# A nanobody interface on an Acetobacteraceae toxin

The target is a toxin from Acetobacteraceae, and the sequence used may be a single domain of it. The site is a mostly helical surface that mixes hydrophobic and charged side chains, and the binder, a nanobody, meets it through its CDR1 and CDR2 loops. All structures and changes in binding described here are computed, not measured.

Target sequence: MKQLVFSPAAKNDLLNIWDYGADNFGEDAADRYHDEIMDIMERVAAGVYQGRDASHIRAGYLKYNLRREVAFYRESDDRIEVIRILGGAMDHARHL

Starting binder: EVQLVESGGGLVQAGGSLRLSCVASGITSRLRYMAWYRQPPGNERDWVATIFIRYIEYADSVKGRFTVSRDNAKNTLYLQMNSLEPEDTATYYCWDDKRNIWGQGTLVTVSS

Folding the sequences together gives this model.
């Protein structure tokens, strides 16, 4: 199982996603979605889920679609590094 | 501007307990990404615990003895310290990672 690591920017993305959920759907819903995101990324780190190639946006990147966002990450032999978690409607190349 | 104010420090005998508070003011922060650090006399600051949304991690030296909790209605982060040891003597600080803001600290002295 690879180590799951979040960049400082990805941590800030997670906080913003939580805030949006809390403001619009309540804290319980925001908590549940946060737990869902973490479970998905842990499954990616375990090799249970596989992301898709995102090299056309940034060389060496992989992506995994979440409910409303896309997680962009890099994979090495020992870790999964989540770089950003961006809204699905965003211009991802501009924000990577 | 955001301010963090720690309180609850004091003198306690080994084996005793204290609960520290960190009150955030100036914004509605919900205290989603916060940490406790401590600085023993004459030493560098050491990490104690981190809360990130719903996840809490502890330094090995405090696991099972310290518990972090928060009260979002009061914008307050707590550190419950049990089974205190003289090595826990330090000034304890809370830290807001997103804003990179530190509190003033509260001194905990554990006597043997």
């Amino acid at each position: 199982m690879k180590q799951l690591v979040f960049s400082p920017a990805a941590k800030n993305d997670l906080l913003n996603i939580w805030d949006y959920g809390a403001d619009n759907f309540g804290e319980d819903a925001a908590d549940r979605y946060h737990d869902e995101i973490m479970d998905i990324m842990e499954r990616v780190a375990a090799g249970v889920y596989q992301g898709r190639d995102a090299s056309h946006i940034r060389a060496g990147y992989l992506k995994y679609n979440l409910r409303r966002e896309v997680a962009f990450y890099r994979e090495s032999d020992d870790r999964i590094e989540v770089i950003r978690i961006l809204g699905g409607a965003m211009d991802h190349a501009r924000h990577l | 501007e955001v301010q963090l104010v720690e309180s609850g420090g004091g003198l306690v005998q080994a084996g005793g307990s204290l609960r520290l508070s960190c009150v955030a003011s100036g914004i509605t922060s919900r205290l989603r990404y916060m940490a406790w650090y401590r600085q023993p006399p004459g030493n560098e600051r050491d990490w104690v615990a981190t809360i990130f949304i719903r996840y809490i991690e502890y330094a090995d030296s405090v696991k099972g003895r310290f518990t972090v909790s928060r009260d979002n209605a009061k914008n307050t982060l707590y550190l419950q310290m049990n089974s205190l040891e003289p090595e826990d003597t330090a000034t304890y600080y809370c830290w807001d990672d997103k804003r990179n803001i530190w509190g003033q600290g509260t001194l905990v002295t554990v006597s043997s």

Numbering is sequential along each chain and follows no antibody scheme. Every replacement is in the binder, and each candidate is built from and compared with the current lead, the best design up to that point.

## CDR2 and the target's helical face

Once Tyr55 to Ile is introduced in CDR2, the nanobody is predicted to become a tighter binder. The tyrosine lies against target His34 and Met38, whereas the isoleucine lies against target Phe6, on a strand, and Met38. An aliphatic side chain plausibly suits these nonpolar neighbors. The whole binder also shifts: its Arg30 gives up a salt bridge with target Asp23 for packing and hydrogen bonds with target Glu27, and its Tyr33 and Phe52 stop packing against target Lys11. The gain may therefore not be purely local. This candidate becomes the current lead.

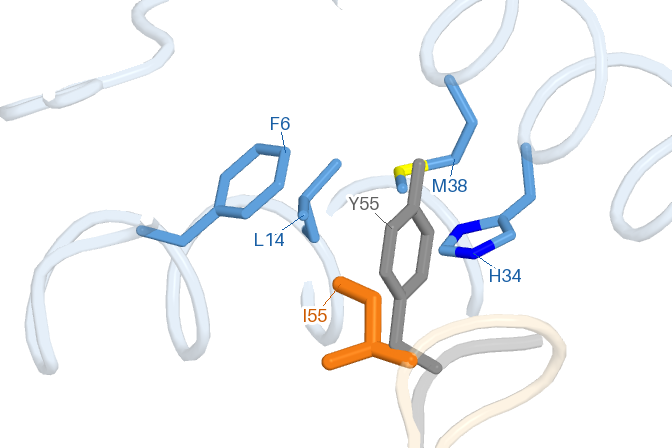
Tyr55 to Ile, with the old binder overlaid on the new pose, shows the old side chain in gray, the new one in orange, and target Phe6, Leu14, His34 and Met38 in blue. In every panel, a dashed line is a polar contact in that particular model; only those that persist from model to model count as bonds in the text.

What Ile53 to Pro and Glu57 to Asp produce together is tighter predicted binding. Proline loses the isoleucine's contact with target Trp18 but stays against target His34 and adds a backbone hydrogen bond to it. The shorter Asp57 keeps the salt bridge with target Lys11 without packing against it, and binder Arg32 switches its salt bridge from target Asp19 to Asp31. Neither replacement can be credited alone, and both are carried forward.

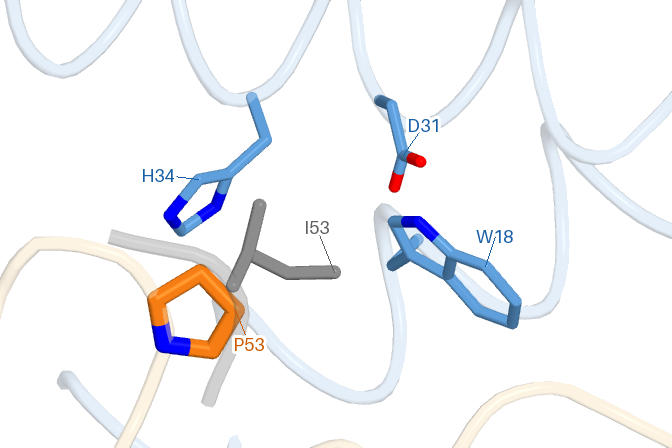
Ile53 to Pro is shown with target Trp18, Asp31 and His34.

Phe52 to Thr combined with Pro53 to Leu is computed to be favorable for binding. Phe52 touches target Leu14, Leu15 and His34, of which threonine keeps only Leu15. Leu53 loses the proline's hydrogen bond but spans target Leu14, Leu15, Trp18 and His34, so the hydrophobic bulk moves one position along the loop, where it may fit better. Binder Arg54 now packs against target His34 and forms a backbone hydrogen bond to it, giving up contact with target Met38 and a hydrogen bond to the Asp35 backbone. Binder Arg32 returns to target Asp19. Both replacements join the current lead.

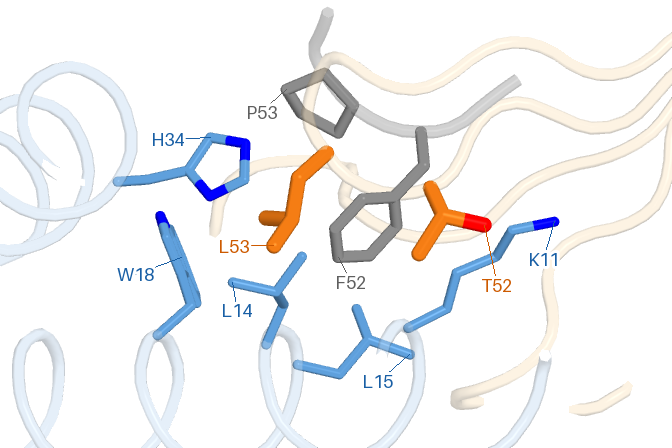
Phe52 to Thr and Pro53 to Leu are shown with target Lys11, Leu14, Leu15, Trp18 and His34.

## Around target Trp18 and its acidic neighbors

In the presence of Arg32 to Leu in CDR1 and Lys98 to Arg in CDR3, predicted binding appears essentially unaffected. Leucine keeps the arginine's packing against target Leu15 and Trp18 but loses all contact with target Asp19, including the salt bridge. Arg98 forms its own bridge to that aspartate, whereas Lys98 has no lasting contact with the target. One charge pair may be standing in for another. The current lead is retained.

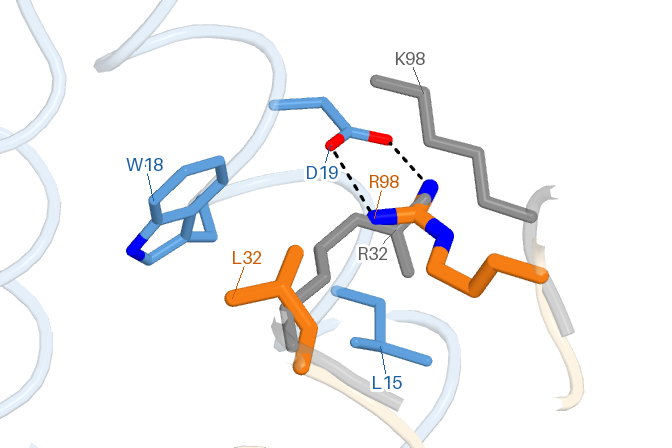
Arg32 to Leu and Lys98 to Arg are shown with target Leu15, Trp18 and Asp19.

Once Arg30 to Pro is introduced in CDR1, the modelled nanobody becomes a much weaker binder. Arg30 rests against target Trp18 and Glu27, makes hydrogen bonds with Glu27 that involve both backbones, and forms salt bridges with target Glu27, Asp28 and Asp31. Proline, which has neither a charge nor a backbone NH, keeps only the packing against Glu27. Binder Arg32 also leaves target Leu15 and trades Asp19 for Asp31, suggesting a wider disturbance of the loop. The replacement is dropped.

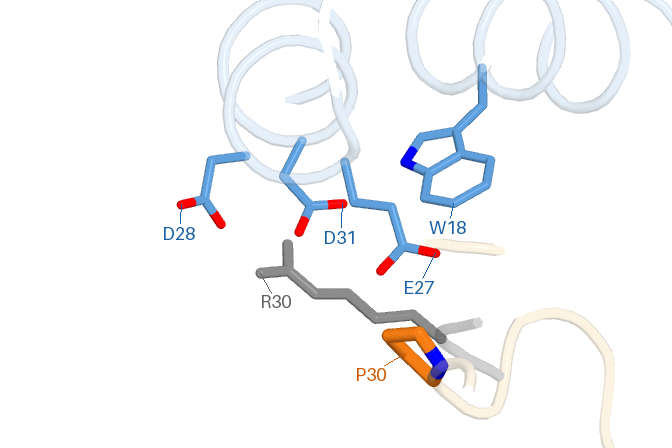
Arg30 to Pro is shown with target Trp18, Glu27, Asp28 and Asp31.

## The hydrophobic patch and its charged rim

What Ile55 to Asp produces is far weaker predicted binding. Ile55 sits against target Phe6, Lys11 and Met38, and with aspartate there the binder cannot be placed reliably. Despite the nearby lysine, a carboxylate probably costs too much to remove from water in this largely nonpolar spot. Ile55 stays.

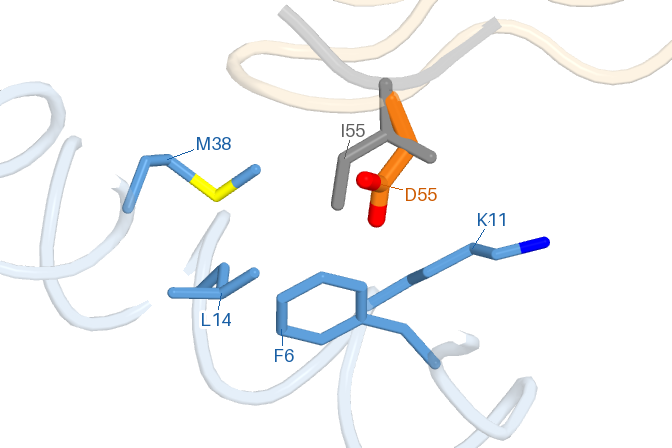
Ile55 to Asp is overlaid on the earlier pose, beside target Phe6, Lys11, Leu14 and Met38.

Arg32 to Leu on its own is predicted to be unfavorable for binding. Leucine again keeps target Leu15 and Trp18 and loses Asp19. Contacts gained elsewhere, including a salt bridge from binder Arg54 to target Asp39, do not make up the difference, and the candidate is set aside. Since the same replacement is neutral alongside Arg98, a positive partner for target Asp19 seems to matter, whichever loop supplies it.

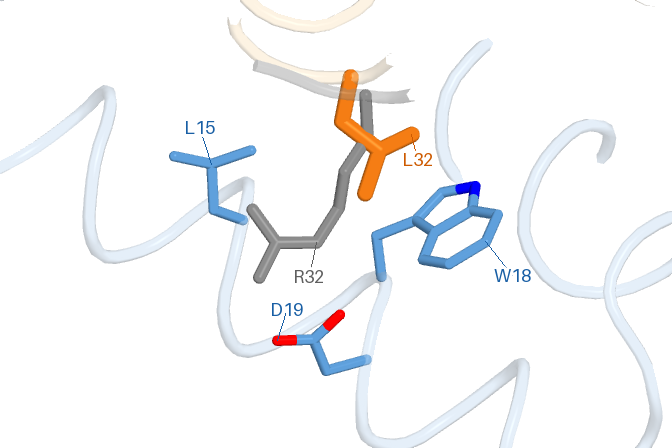
Arg32 to Leu is shown with target Leu15, Trp18 and Asp19.

In the presence of Leu53 to Phe, computed binding appears diminished. The ring touches target Leu14, Leu15, Trp18 and His34, just as leucine does. Next door, however, binder Arg54 loses its packing and backbone hydrogen bond with target His34 and its salt bridge with target Asp35, while gaining contact with Met38. The larger side chain may displace its neighbor at a cost that new packing elsewhere does not repay. Leu53 is kept.

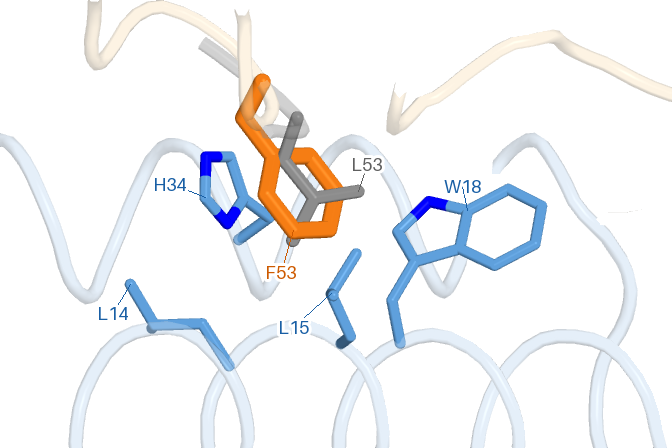
Leu53 to Phe is shown with target Leu14, Leu15, Trp18 and His34.

Once Asp57 to Ser is introduced in CDR2, the nanobody is expected to bind far more weakly. The aspartate's contact is a salt bridge with target Lys11, which neutral serine cannot form, and no dependable pose emerges. That charge pair may hold this end of the loop against the target. The current lead stands.

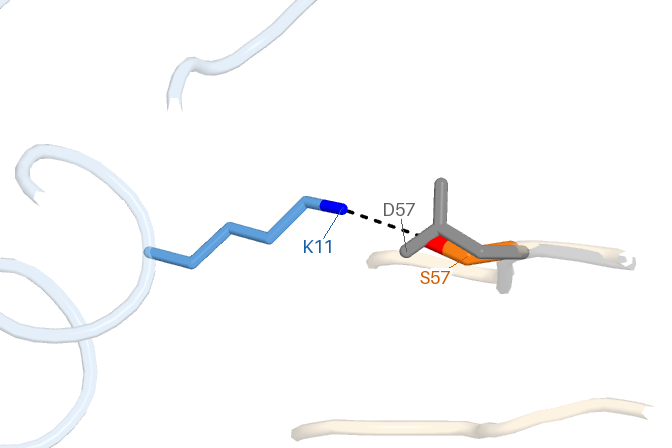
Asp57 to Ser is shown with target Lys11.

What Arg32 to Leu and Ile56 to Leu produce together is weaker modelled binding. Position 56, in CDR2, makes no persistent contact with either side chain, while Leu32 keeps target Leu15 and Trp18 but lacks the bridge to Asp19. Although binder Thr52 gains contact with target Lys11, the outcome resembles that of Leu32 alone, so the missing bridge is the likely cause. Neither replacement is kept.

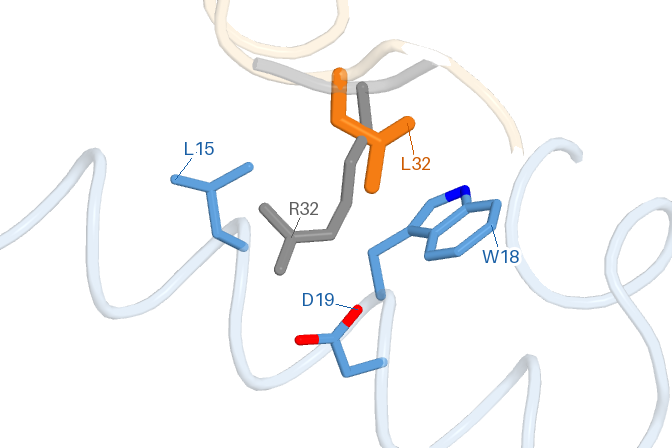
Arg32 to Leu appears beside target Leu15, Trp18 and Asp19.

## The acidic cluster and the surface around target Lys11

Arg30 to Pro combined with Arg32 to Leu is computed to be strongly unfavorable for binding. The pair removes the CDR1 charges that engage target Asp19, Glu27, Asp28 and Asp31. The binder's placement becomes too uncertain to assign new contacts, but the result agrees with the harm each replacement does separately. The candidate is discarded.

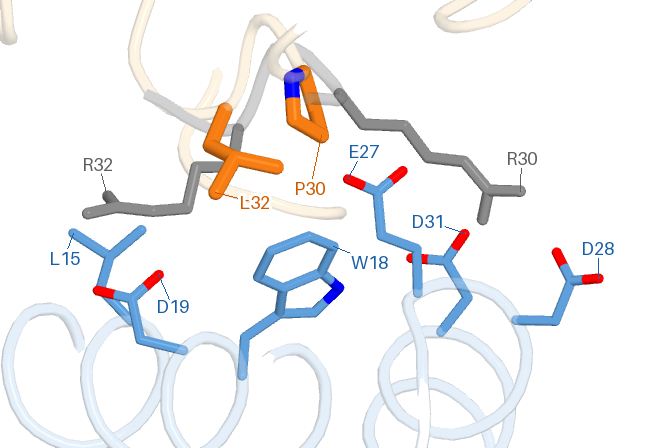
Arg30 to Pro and Arg32 to Leu are shown with target Leu15, Trp18, Asp19, Glu27, Asp28 and Asp31.

In the presence of Arg30 to Pro and Lys98 to Arg, predicted binding appears greatly diminished, and the complex has no well-defined arrangement. Arg98 can reach target Asp19 when paired with Leu32, but it apparently cannot replace the network that Arg30 makes around target Glu27. The current lead is unchanged.

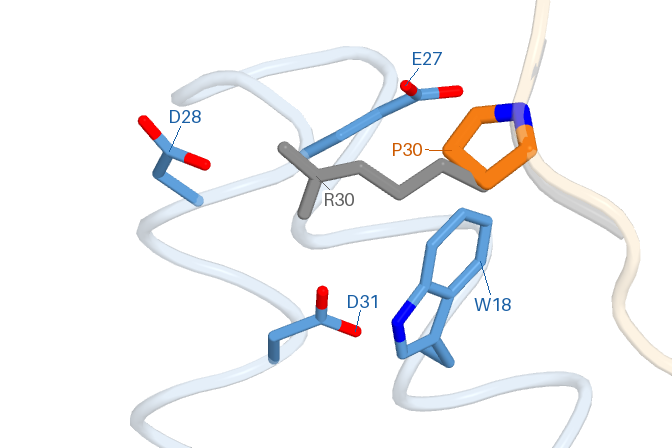
Arg30 to Pro is overlaid on the earlier pose, beside target Trp18, Glu27, Asp28 and Asp31.

Once Ile55 to Phe and Asp57 to Tyr are introduced, the nanobody is predicted to become a much weaker binder, with no reliable pose. Tyrosine removes the charge that pairs with target Lys11, and phenylalanine may crowd the space that isoleucine fills beside target Phe6 and Met38. Their effects cannot be separated here, and both are dropped.

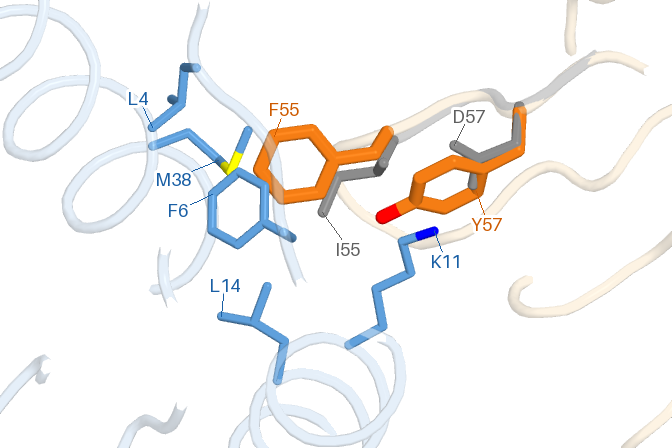
Ile55 to Phe and Asp57 to Tyr are overlaid on the earlier pose, beside target Leu4, Phe6, Lys11, Leu14 and Met38.

What Arg30 to Pro and Ile55 to Val produce is far weaker computed binding, again without a trustworthy placement. Valine is a carbon shorter than isoleucine and might reach target Phe6 and Met38 less well. However, Pro30 alone already causes a large loss, so this candidate says little about valine. It is not carried forward.

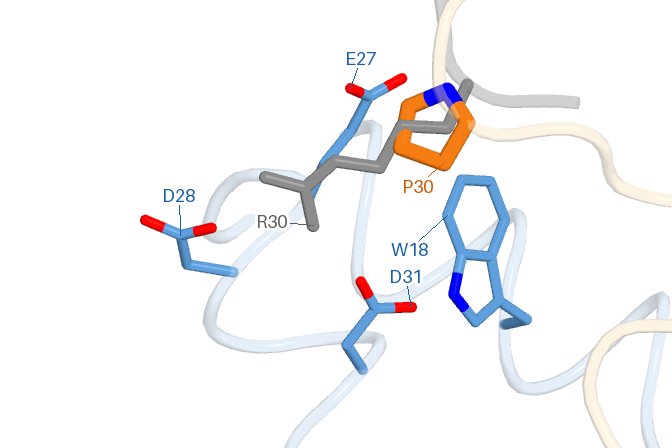
Arg30 to Pro is superimposed on the earlier pose, with target Trp18, Glu27, Asp28 and Asp31.

Arg30 to Asn together with Ile55 to Ser is predicted to be highly unfavorable for binding, and the new contacts are uncertain. Asparagine cannot form salt bridges with the target's acidic cluster, and serine offers little nonpolar surface to target Phe6 and Met38. Either or both could account for the loss, and the current lead remains.

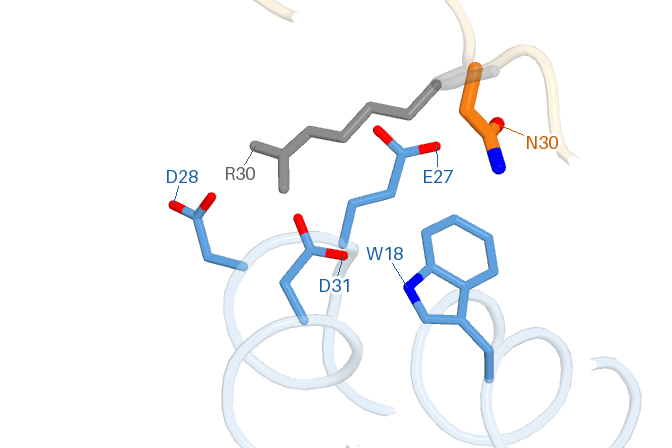
Arg30 to Asn is overlaid on the earlier pose, beside target Trp18, Glu27, Asp28 and Asp31.

In the presence of Arg30 to Ser and Arg32 to Ile, modelled binding appears diminished. The salt bridges of both arginines vanish, but Ser30 still touches target Trp18 and hydrogen bonds to Glu27, partly through its own backbone, and Ile32 stays against target Leu15 and Trp18. The loss is milder than in any Pro30 candidate, suggesting that proline costs backbone hydrogen bonding or loop shape as well as charge. Both arginines are retained.

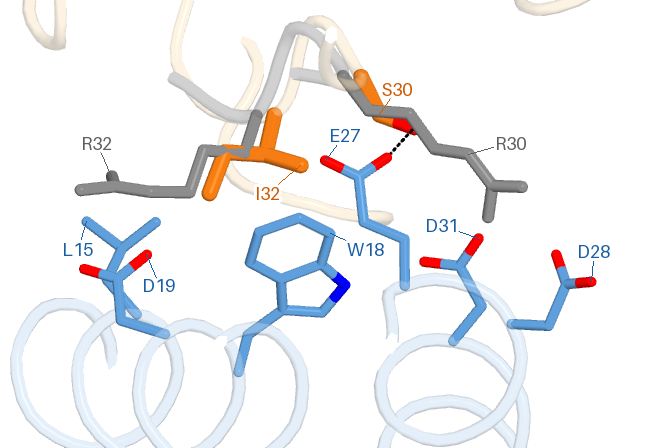
Arg30 to Ser and Arg32 to Ile are shown with target Leu15, Trp18, Asp19, Glu27, Asp28 and Asp31.

Once Asp57 to Asn is introduced, the nanobody is expected to become a far weaker binder, and its position on the target is unresolved. Asparagine nearly matches aspartate in size and can hydrogen bond, but it is neutral. Together with the serine result, this points to the negative charge facing target Lys11 as the important feature. Asp57 stays.

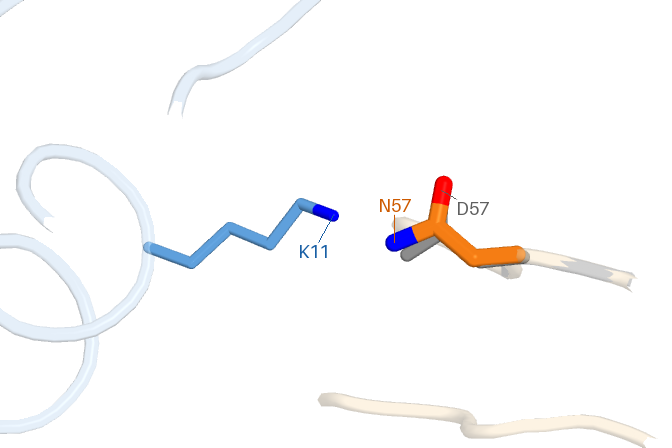
Asp57 to Asn is overlaid on the earlier pose, beside target Lys11.

What Ile55 to Tyr produces is much weaker predicted binding, with no credible pose, even though it restores the starting residue. In the starting design, tyrosine finds room against target His34 and Met38. The shifted binder and altered CDR2 may no longer accommodate a ring where isoleucine meets target Phe6, Lys11 and Met38. Ile55 is kept.

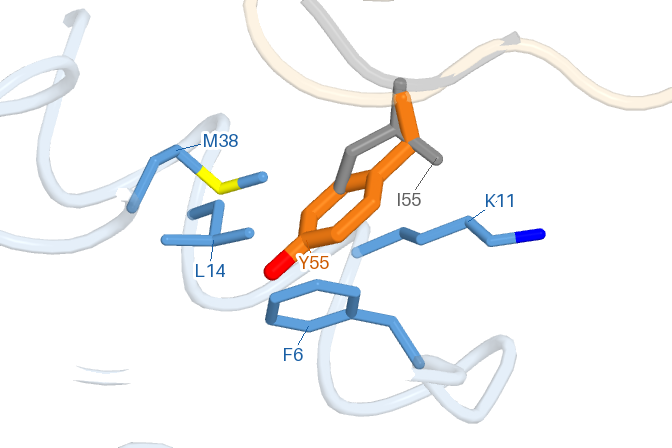
Ile55 to Tyr is overlaid on the earlier pose, beside target Phe6, Lys11, Leu14 and Met38.

## The interface as a whole

The best design is the third candidate, which is predicted to bind far better than the starting nanobody and has a confidently modelled interface. It carries Phe52 to Thr, Ile53 to Leu, Tyr55 to Ile and Glu57 to Asp, all in CDR2.

Final binder: EVQLVESGGGLVQAGGSLRLSCVASGITSRLRYMAWYRQPPGNERDWVATITLRIIDYADSVKGRFTVSRDNAKNTLYLQMNSLEPEDTATYYCWDDKRNIWGQGTLVTVSS

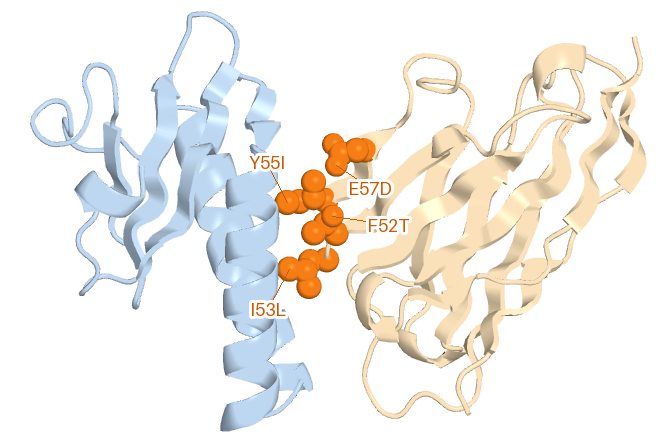
The final complex is shown with the target in pale blue, the binder in pale orange, and the side chains that differ from the start as orange spheres.

The predictions favor an aliphatic center flanked by complementary charges. In the center, binder Leu53 covers target Leu14, Leu15, Trp18 and His34, with the small Thr52 beside it, and binder Ile55 meets target Phe6, Lys11 and Met38. On one flank, binder position 57 needs a negative charge for target Lys11. On the other, binder Arg30 supplies positive charge and hydrogen bonding to the cluster of target Glu27, Asp28 and Asp31. Target Asp19 is best given a positive partner, either binder Arg32 or, about equally, Arg98 alongside Leu32. Binder Arg54 engages target His34 and Asp35, although no replacement tests it directly.

The predictions disfavor proline at binder position 30, a neutral residue at 57, and aspartate or tyrosine at 55 most strongly. Phenylalanine at 53, or a replacement that leaves target Asp19 unpaired by putting an aliphatic residue at 32, carries a smaller but clear predicted cost.